The target was a winged helix-turn-helix transcriptional regulator from Actinomycetota.

Target sequence: MAAMFKVLADPTRLRLLSLIASVPEGEVCACDLTEPVVRSQPTVSHHLSVLVKAGLIRREQRGKWAWFQISPAESEFVRFVLGSEPPSARRPGSQEG

Starting minibinder: PLGPAEQRRRNNALILRVLVAMWAFAIKKAAAASPAGRLPPAEIRRRIRRGYADALPFMRRVGIEVTEDEFMRRVLHRLQ

Modelled complex:
């Protein structure tokens, strides 16, 4: 329990988790995650590795890019934690100020 | 645009919501795993107090100020 709340108590990691959870295809390429969170690729990669080590997402390397999905065993947990309010997913226009 | 203090307040509110949800979920899972399919109310409250104590050093470090009573109320609300 203590380790998990430290993993989830980070706004960037929560945003990444929410983005991955919201994709209808069920998986997201790492290449598509840097712009929505406004962070460098090394920073995003670090946060994703923390989420992988915590067991919340799974990584699959596909050539140059890794792809991520919510771990099936954790889907109920992730939906419960994120689903009572929509994550702060980028709406068109909100990034424009 | 949000200033740094407002952004920090929004981030902390989100983090607190997540922490509350995590403890609520853990209690739901423990209840489902119990032979009766539920936990006695006193056991639920005991687990929430333990969760608050475990999270308190982190919450103080990042500037989340919540009392045990408010944390208890929020977790119980999520269990309804």
């Amino acid at each position: 329990m203590a380790a998990m709340f430290k993993v989830l108590a980070d706004p960037t990691r929560l945003r990444l988790l929410s983005l991955i959870a919201s994709v209808p295809e069920g998986e997201v390429c790492a290449c598509d995650l840097t712009e929505p969170v406004v962070r460098s690729q090394p920073t995003v990669s670090h946060h994703l590795s923390v989420l992988v080590k915590a067991g919340l997402i799974r990584r699959e390397q596909r050539g140059k890019w890794a792809w991520f999905q919510i771990s099936p065993a954790e889907s109920e947990f992730v939906r419960f934690v994120l689903g009572s309010e929509p994550p702060s997913a980028r709406r068109p226009g909100s990034q424009e100020g | 645009p949000l200033g740094p203090a407002e952004q920090r307040r929004r981030n902390n509110a989100l983090i607190l919501r997540v922490l509350v949800a995590m403890w609520a979920f853990a209690i739901k899972k423990a209840a489902a795993a119990s032979p009766a399919g539920r936990l006695p109310p006193a056991e639920i409250r005991r687990r929430i107090r333990r969760g608050y104590a475990d999270a308190l050093p982190f919450m103080r470090r990042v500037g989340i100020e919540v009392t045990e009573d408010e944390f208890m109320r929020r977790v119980l609300h999520r269990l309804q």

All structures and changes in binding described here were predicted, not measured.

Trial 1 was W23M/F25L, in the binder's first helix, where W23 rested on target M1 and F25 lay against target E76, F77 and F80. The pair was expected to weaken binding greatly, and the starting design stayed the baseline. The variant could not be placed reliably on the target. Losing the F25 ring beside two target phenylalanines was a plausible cause, though neither edit was tested alone.

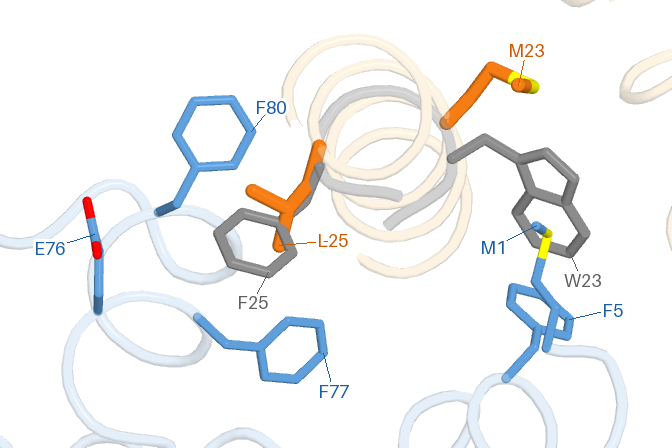
W23M/F25L near target M1, F5, E76, F77 and F80, with old side chains in gray, new ones in orange and target residues in blue. Here and below, any dashes link polar atoms that lie close in one sampled model; some don't hold up in repeat predictions, and the text doesn't count them.

Trial 2 tried A24I, at an alanine touching target F80. Modelled binding held steady, and the edit was not kept. The isoleucine still met F80 and binder R17 reached target S84, but binder R78 lost its contact and backbone hydrogen bond with F80. These shifts may have cancelled out.

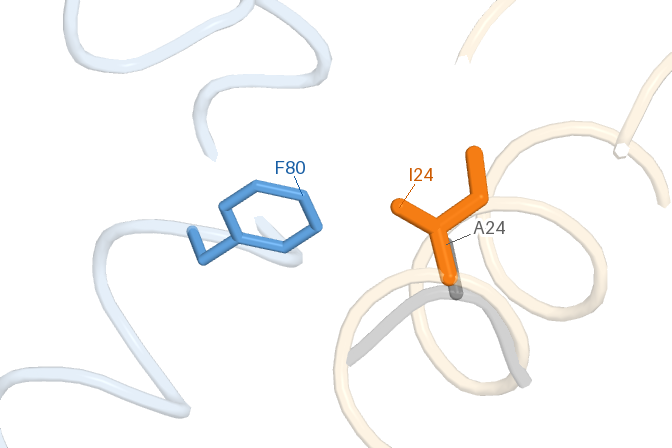
A24I beside target F80.

Trial 3 looked at A21V, where the alanine sat against target F80 and V81. The prediction was sharply reduced binding, so the baseline stood. No dependable bound structure emerged. Valine branches right next to the backbone, a shape that may have fitted poorly where the helix ran close to the target.

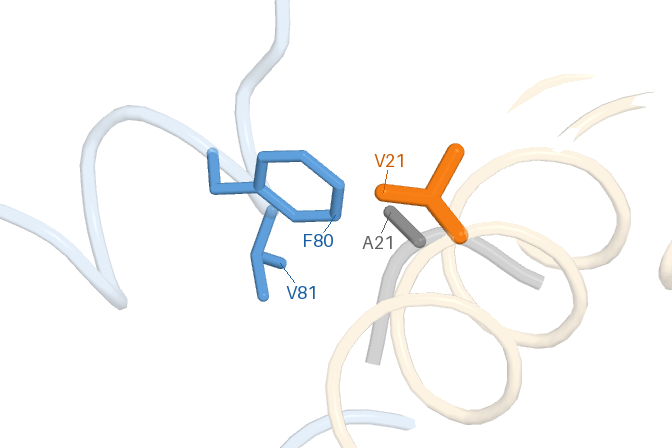
A21V with target F80 and V81.

As for K28W/R78Q in trial 4, both old residues touched target F80, and R78 also hydrogen-bonded to its backbone. The binder was predicted to bind about as well as before, and neither edit was retained. Binder W28 leaned on target E76, while Q78, in the binder's third helix, only grazed F80. The original contacts seemed replaceable.

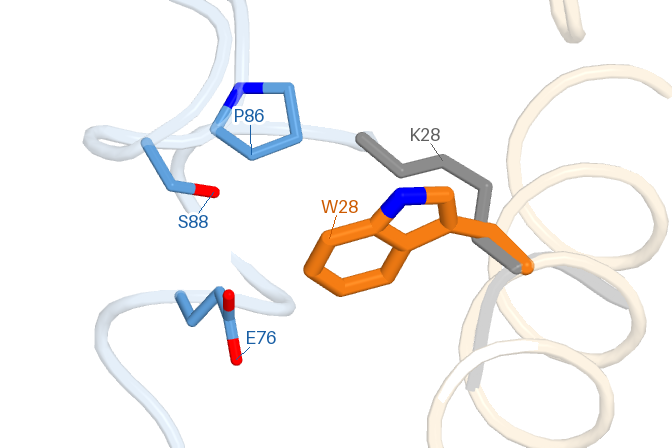
K28W near target E76, P86 and S88, with the old binder laid onto the new pose.

Trial 5 was M22R/F58L. Binder M22 nestled among target M1, M4, F5, L8 and F77, and F58, in the binder's second helix, touched target F5 and A9. The pair was expected to weaken binding severely and was dropped. There was no trustworthy pose to inspect. Putting a charge into the hydrophobic surroundings of M22 seemed the likeliest problem, but F58L could have contributed.

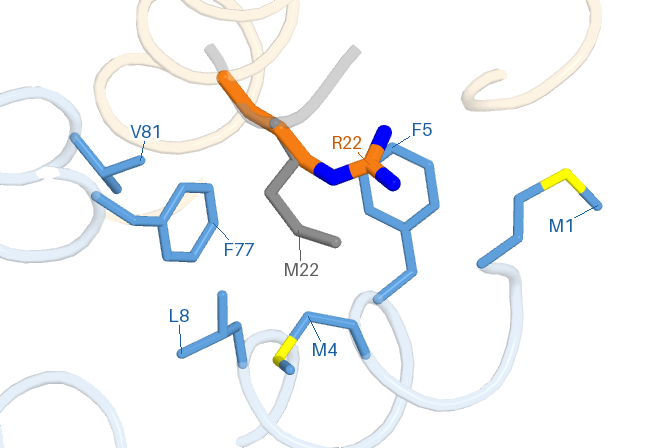
M22R among target M1, M4, F5, L8, F77 and V81.

Trial 6 tried I15W, at a residue in contact with target A9 and P11. Computed binding stayed about level, and the baseline kept I15. The tryptophan lay on A9 and hydrogen-bonded to its backbone but no longer touched P11, perhaps an even trade.

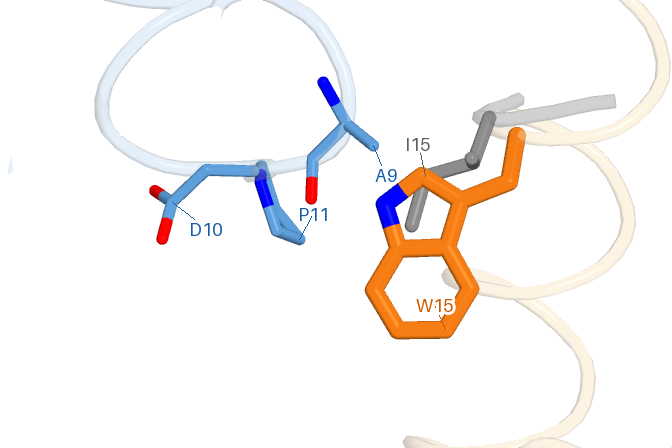
I15W alongside target A9, D10 and P11.

Trial 7 looked at K29Y, replacing a lysine that formed a salt bridge with target E76. The predicted call was reduced binding, so K29 stayed. The tyrosine found no stable partner on the target. A neutral ring could not replace the charge pair, and a new contact between binder A55 and target F5 apparently did not make up for it.

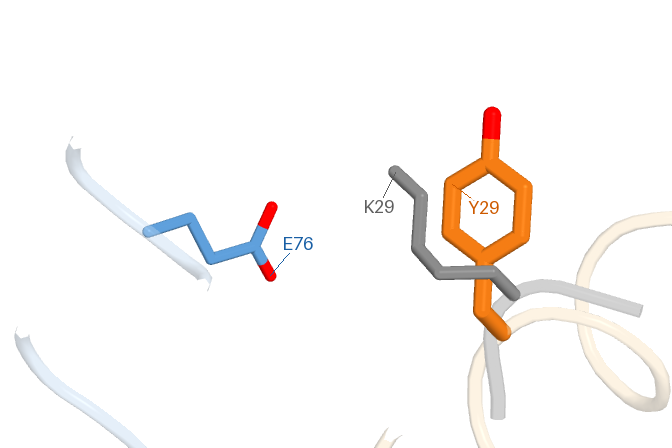
K29Y and target E76.

As for W23Y/F25R in trial 8, the old tryptophan touched target M1, and the old phenylalanine touched target E76, F77 and F80. The binder ended up with far worse predicted binding, and both edits were discarded. Its position on the target was uncertain. Arginine could in principle have paired with E76, but probably suited the two aromatic rings poorly. The share due to W23Y was unknown.

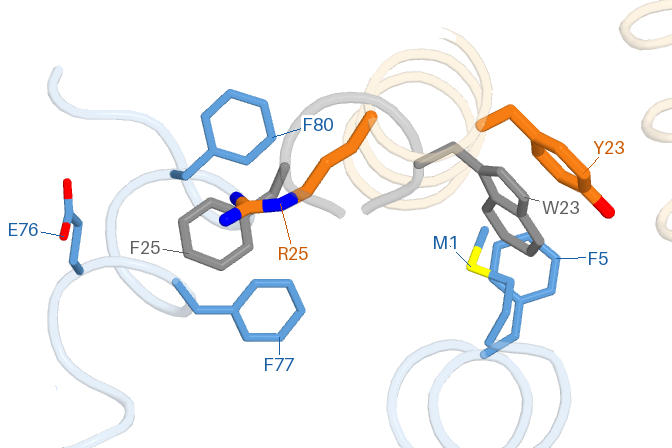
W23Y/F25R with target M1, F5, E76, F77 and F80.

Trial 9 was R17I, at a position with no lasting target contact. It was expected to leave binding about as it was, and was not adopted. The isoleucine reached target S84, while binder L14 parted from target L14, so one contact may simply have replaced another.

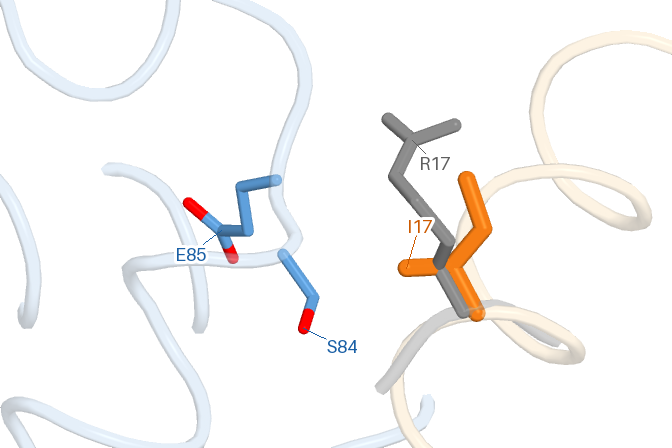
R17I near target S84 and E85.

Trial 10 tried I15Y/F25I. Binder I15 had met target A9 and P11, and binder F25 had covered target E76, F77 and F80. Modelled binding dropped steeply, leaving the baseline unchanged. No reliable complex was obtained. Since position 15 had tolerated a bulky tryptophan, suspicion fell on F25I, though this trial did not isolate it.

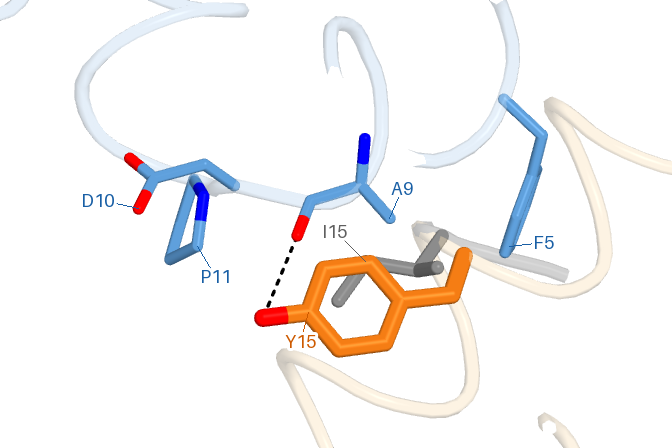
I15Y beside target F5, A9, D10 and P11.

Trial 11 looked at A21N, again at the alanine facing target F80 and V81. The prediction was enhanced binding, and this variant became the baseline. The asparagine kept both contacts and added a hydrogen bond to the V81 backbone. Elsewhere, binder R17 hydrogen-bonded to the backbone of target L82, binder K28 formed a salt bridge with target E76, and binder M22 lost touch with target F77. Asparagine branches farther out than valine and carries an amide, which probably let it both fit and engage the target's main chain.

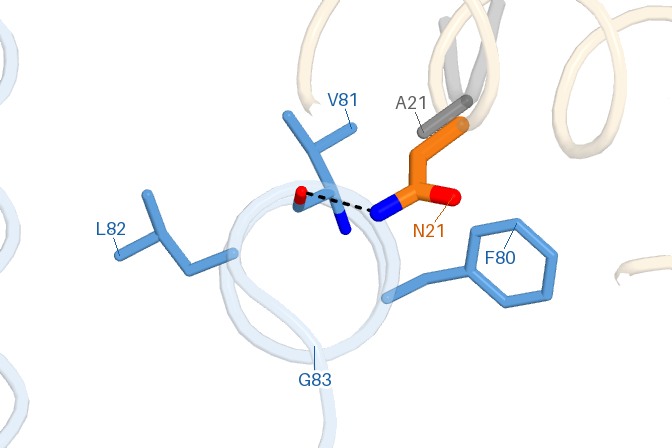
A21N with target F80, V81, L82 and G83.

As for F58Q in trial 12, the old ring lay against target F5 and A9. The binder was predicted to bind better, and the edit joined A21N in the baseline. Glutamine held both contacts and also reached target K6. Binder A55 and M59 settled against target F5, and binder M22 regained target F77, although the binder lost its K28 salt bridge and R78 hydrogen bond. A slimmer, polar side chain may have suited the neighbouring lysine and let the second helix sit closer.

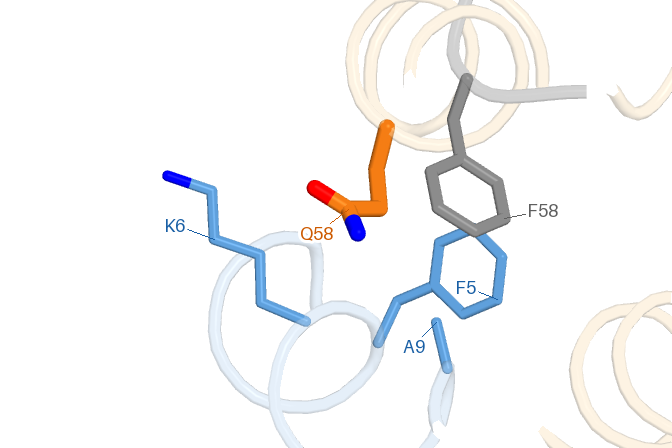
F58Q next to target F5, K6 and A9.

Trial 13 was N11D, at an asparagine resting on target P11. It was expected to make little difference to binding and was not carried forward. Aspartate made the same contact, presumably because it has nearly the same shape.

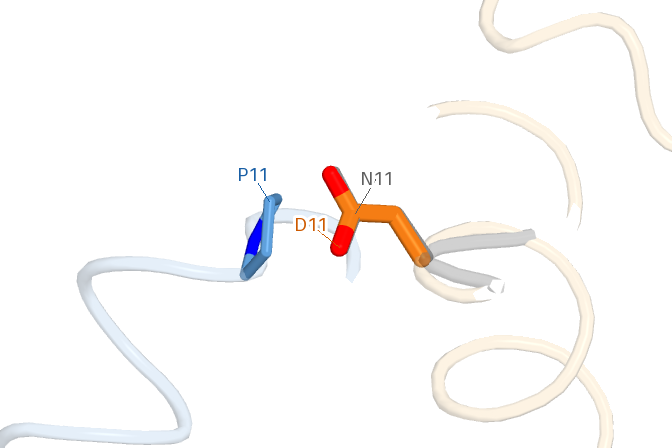
N11D beside target P11.

Trial 14 tried R61Y, at an arginine close to another positive residue, target K6. Computed binding barely moved, and R61 stayed in the baseline. Tyrosine removed the like-charge pairing but made no persistent contact, suggesting that the repulsion had cost little.

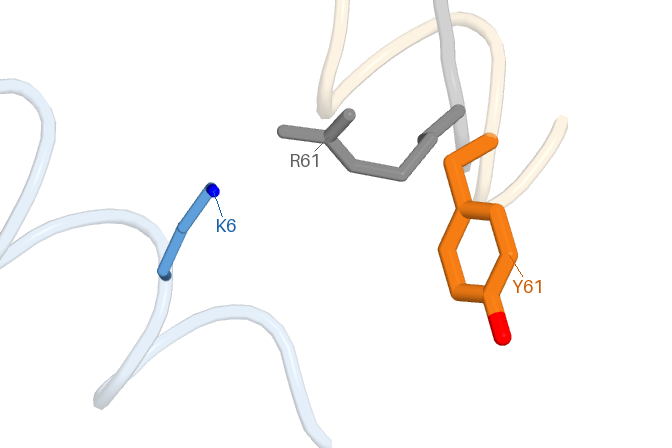
R61Y near target K6.

Trial 15 looked at W23I/A55N, where the tryptophan touched target M1 and the alanine touched target F5. The predicted call was improved binding, and both edits entered the baseline. Binder I23 still met M1, while binder N55 kept F5 and extended to target A2. That wider reach may have helped, but the gain could not be assigned to either edit alone.

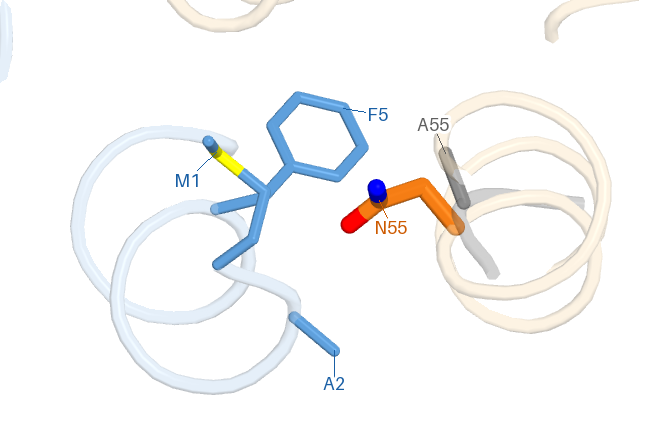
A55N with target M1, A2 and F5.

As for N11D in trial 16, repeated on the updated baseline, the asparagine still sat on target P11. Predicted binding ended up about the same, and the edit was left out. Aspartate preserved the contact. Binder R61 was no longer close to target K6, a shift that the local contacts did not explain.

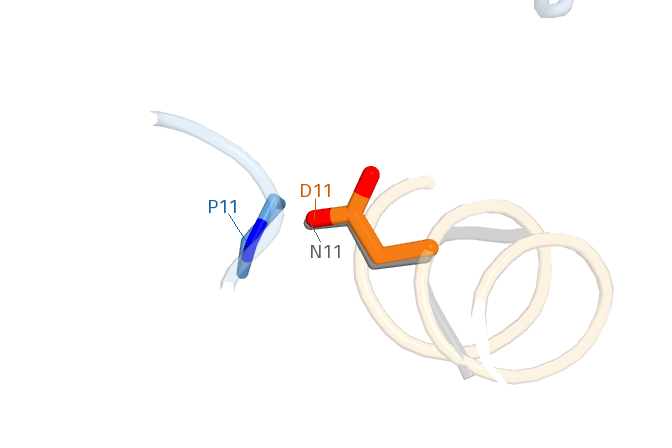
N11D and target P11.

The best design overall was A21N/W23I/A55N/F58Q, from trial 15. It was predicted to bind far better than the start, with a confidently modelled interface.

Final sequence: PLGPAEQRRRNNALILRVLVNMIAFAIKKAAAASPAGRLPPAEIRRRIRRGYADNLPQMRRVGIEVTEDEFMRRVLHRLQ

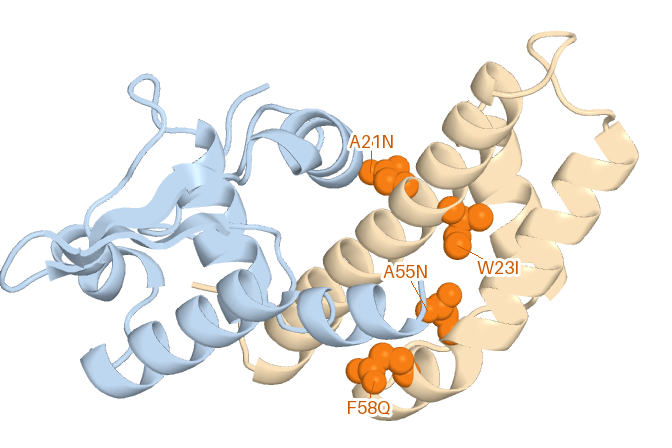
The whole final complex, with the target in pale blue, the binder in pale orange and side chains that differ from the start as orange spheres.

The predictions favored a hydrophobic face on the binder's first helix. Binder L14, I15, V18, L19, M22 and F25 covered a largely nonpolar surface that included target M1, M4, F5, L8, A9, L14, F77, F80 and V81. Around that core, they favored neutral amides: binder N21 for its hydrogen bond to the backbone of target V81, and binder Q58 beside target F5, K6 and A9. Binder N55 and I23 were favored as a pair, and a lysine at binder position 29 supplied a positive partner for target E76.

The changes to avoid, by these predictions, were valine at binder position 21 and loss of the K29 salt bridge. Keeping binder M22 and F25 also looked prudent, since every variant replacing either fared far worse, though always alongside a second edit. The binder's positions 11, 17, 24, 28, 61 and 78 accepted the substitutions tried with little predicted effect, as did position 15 with tryptophan.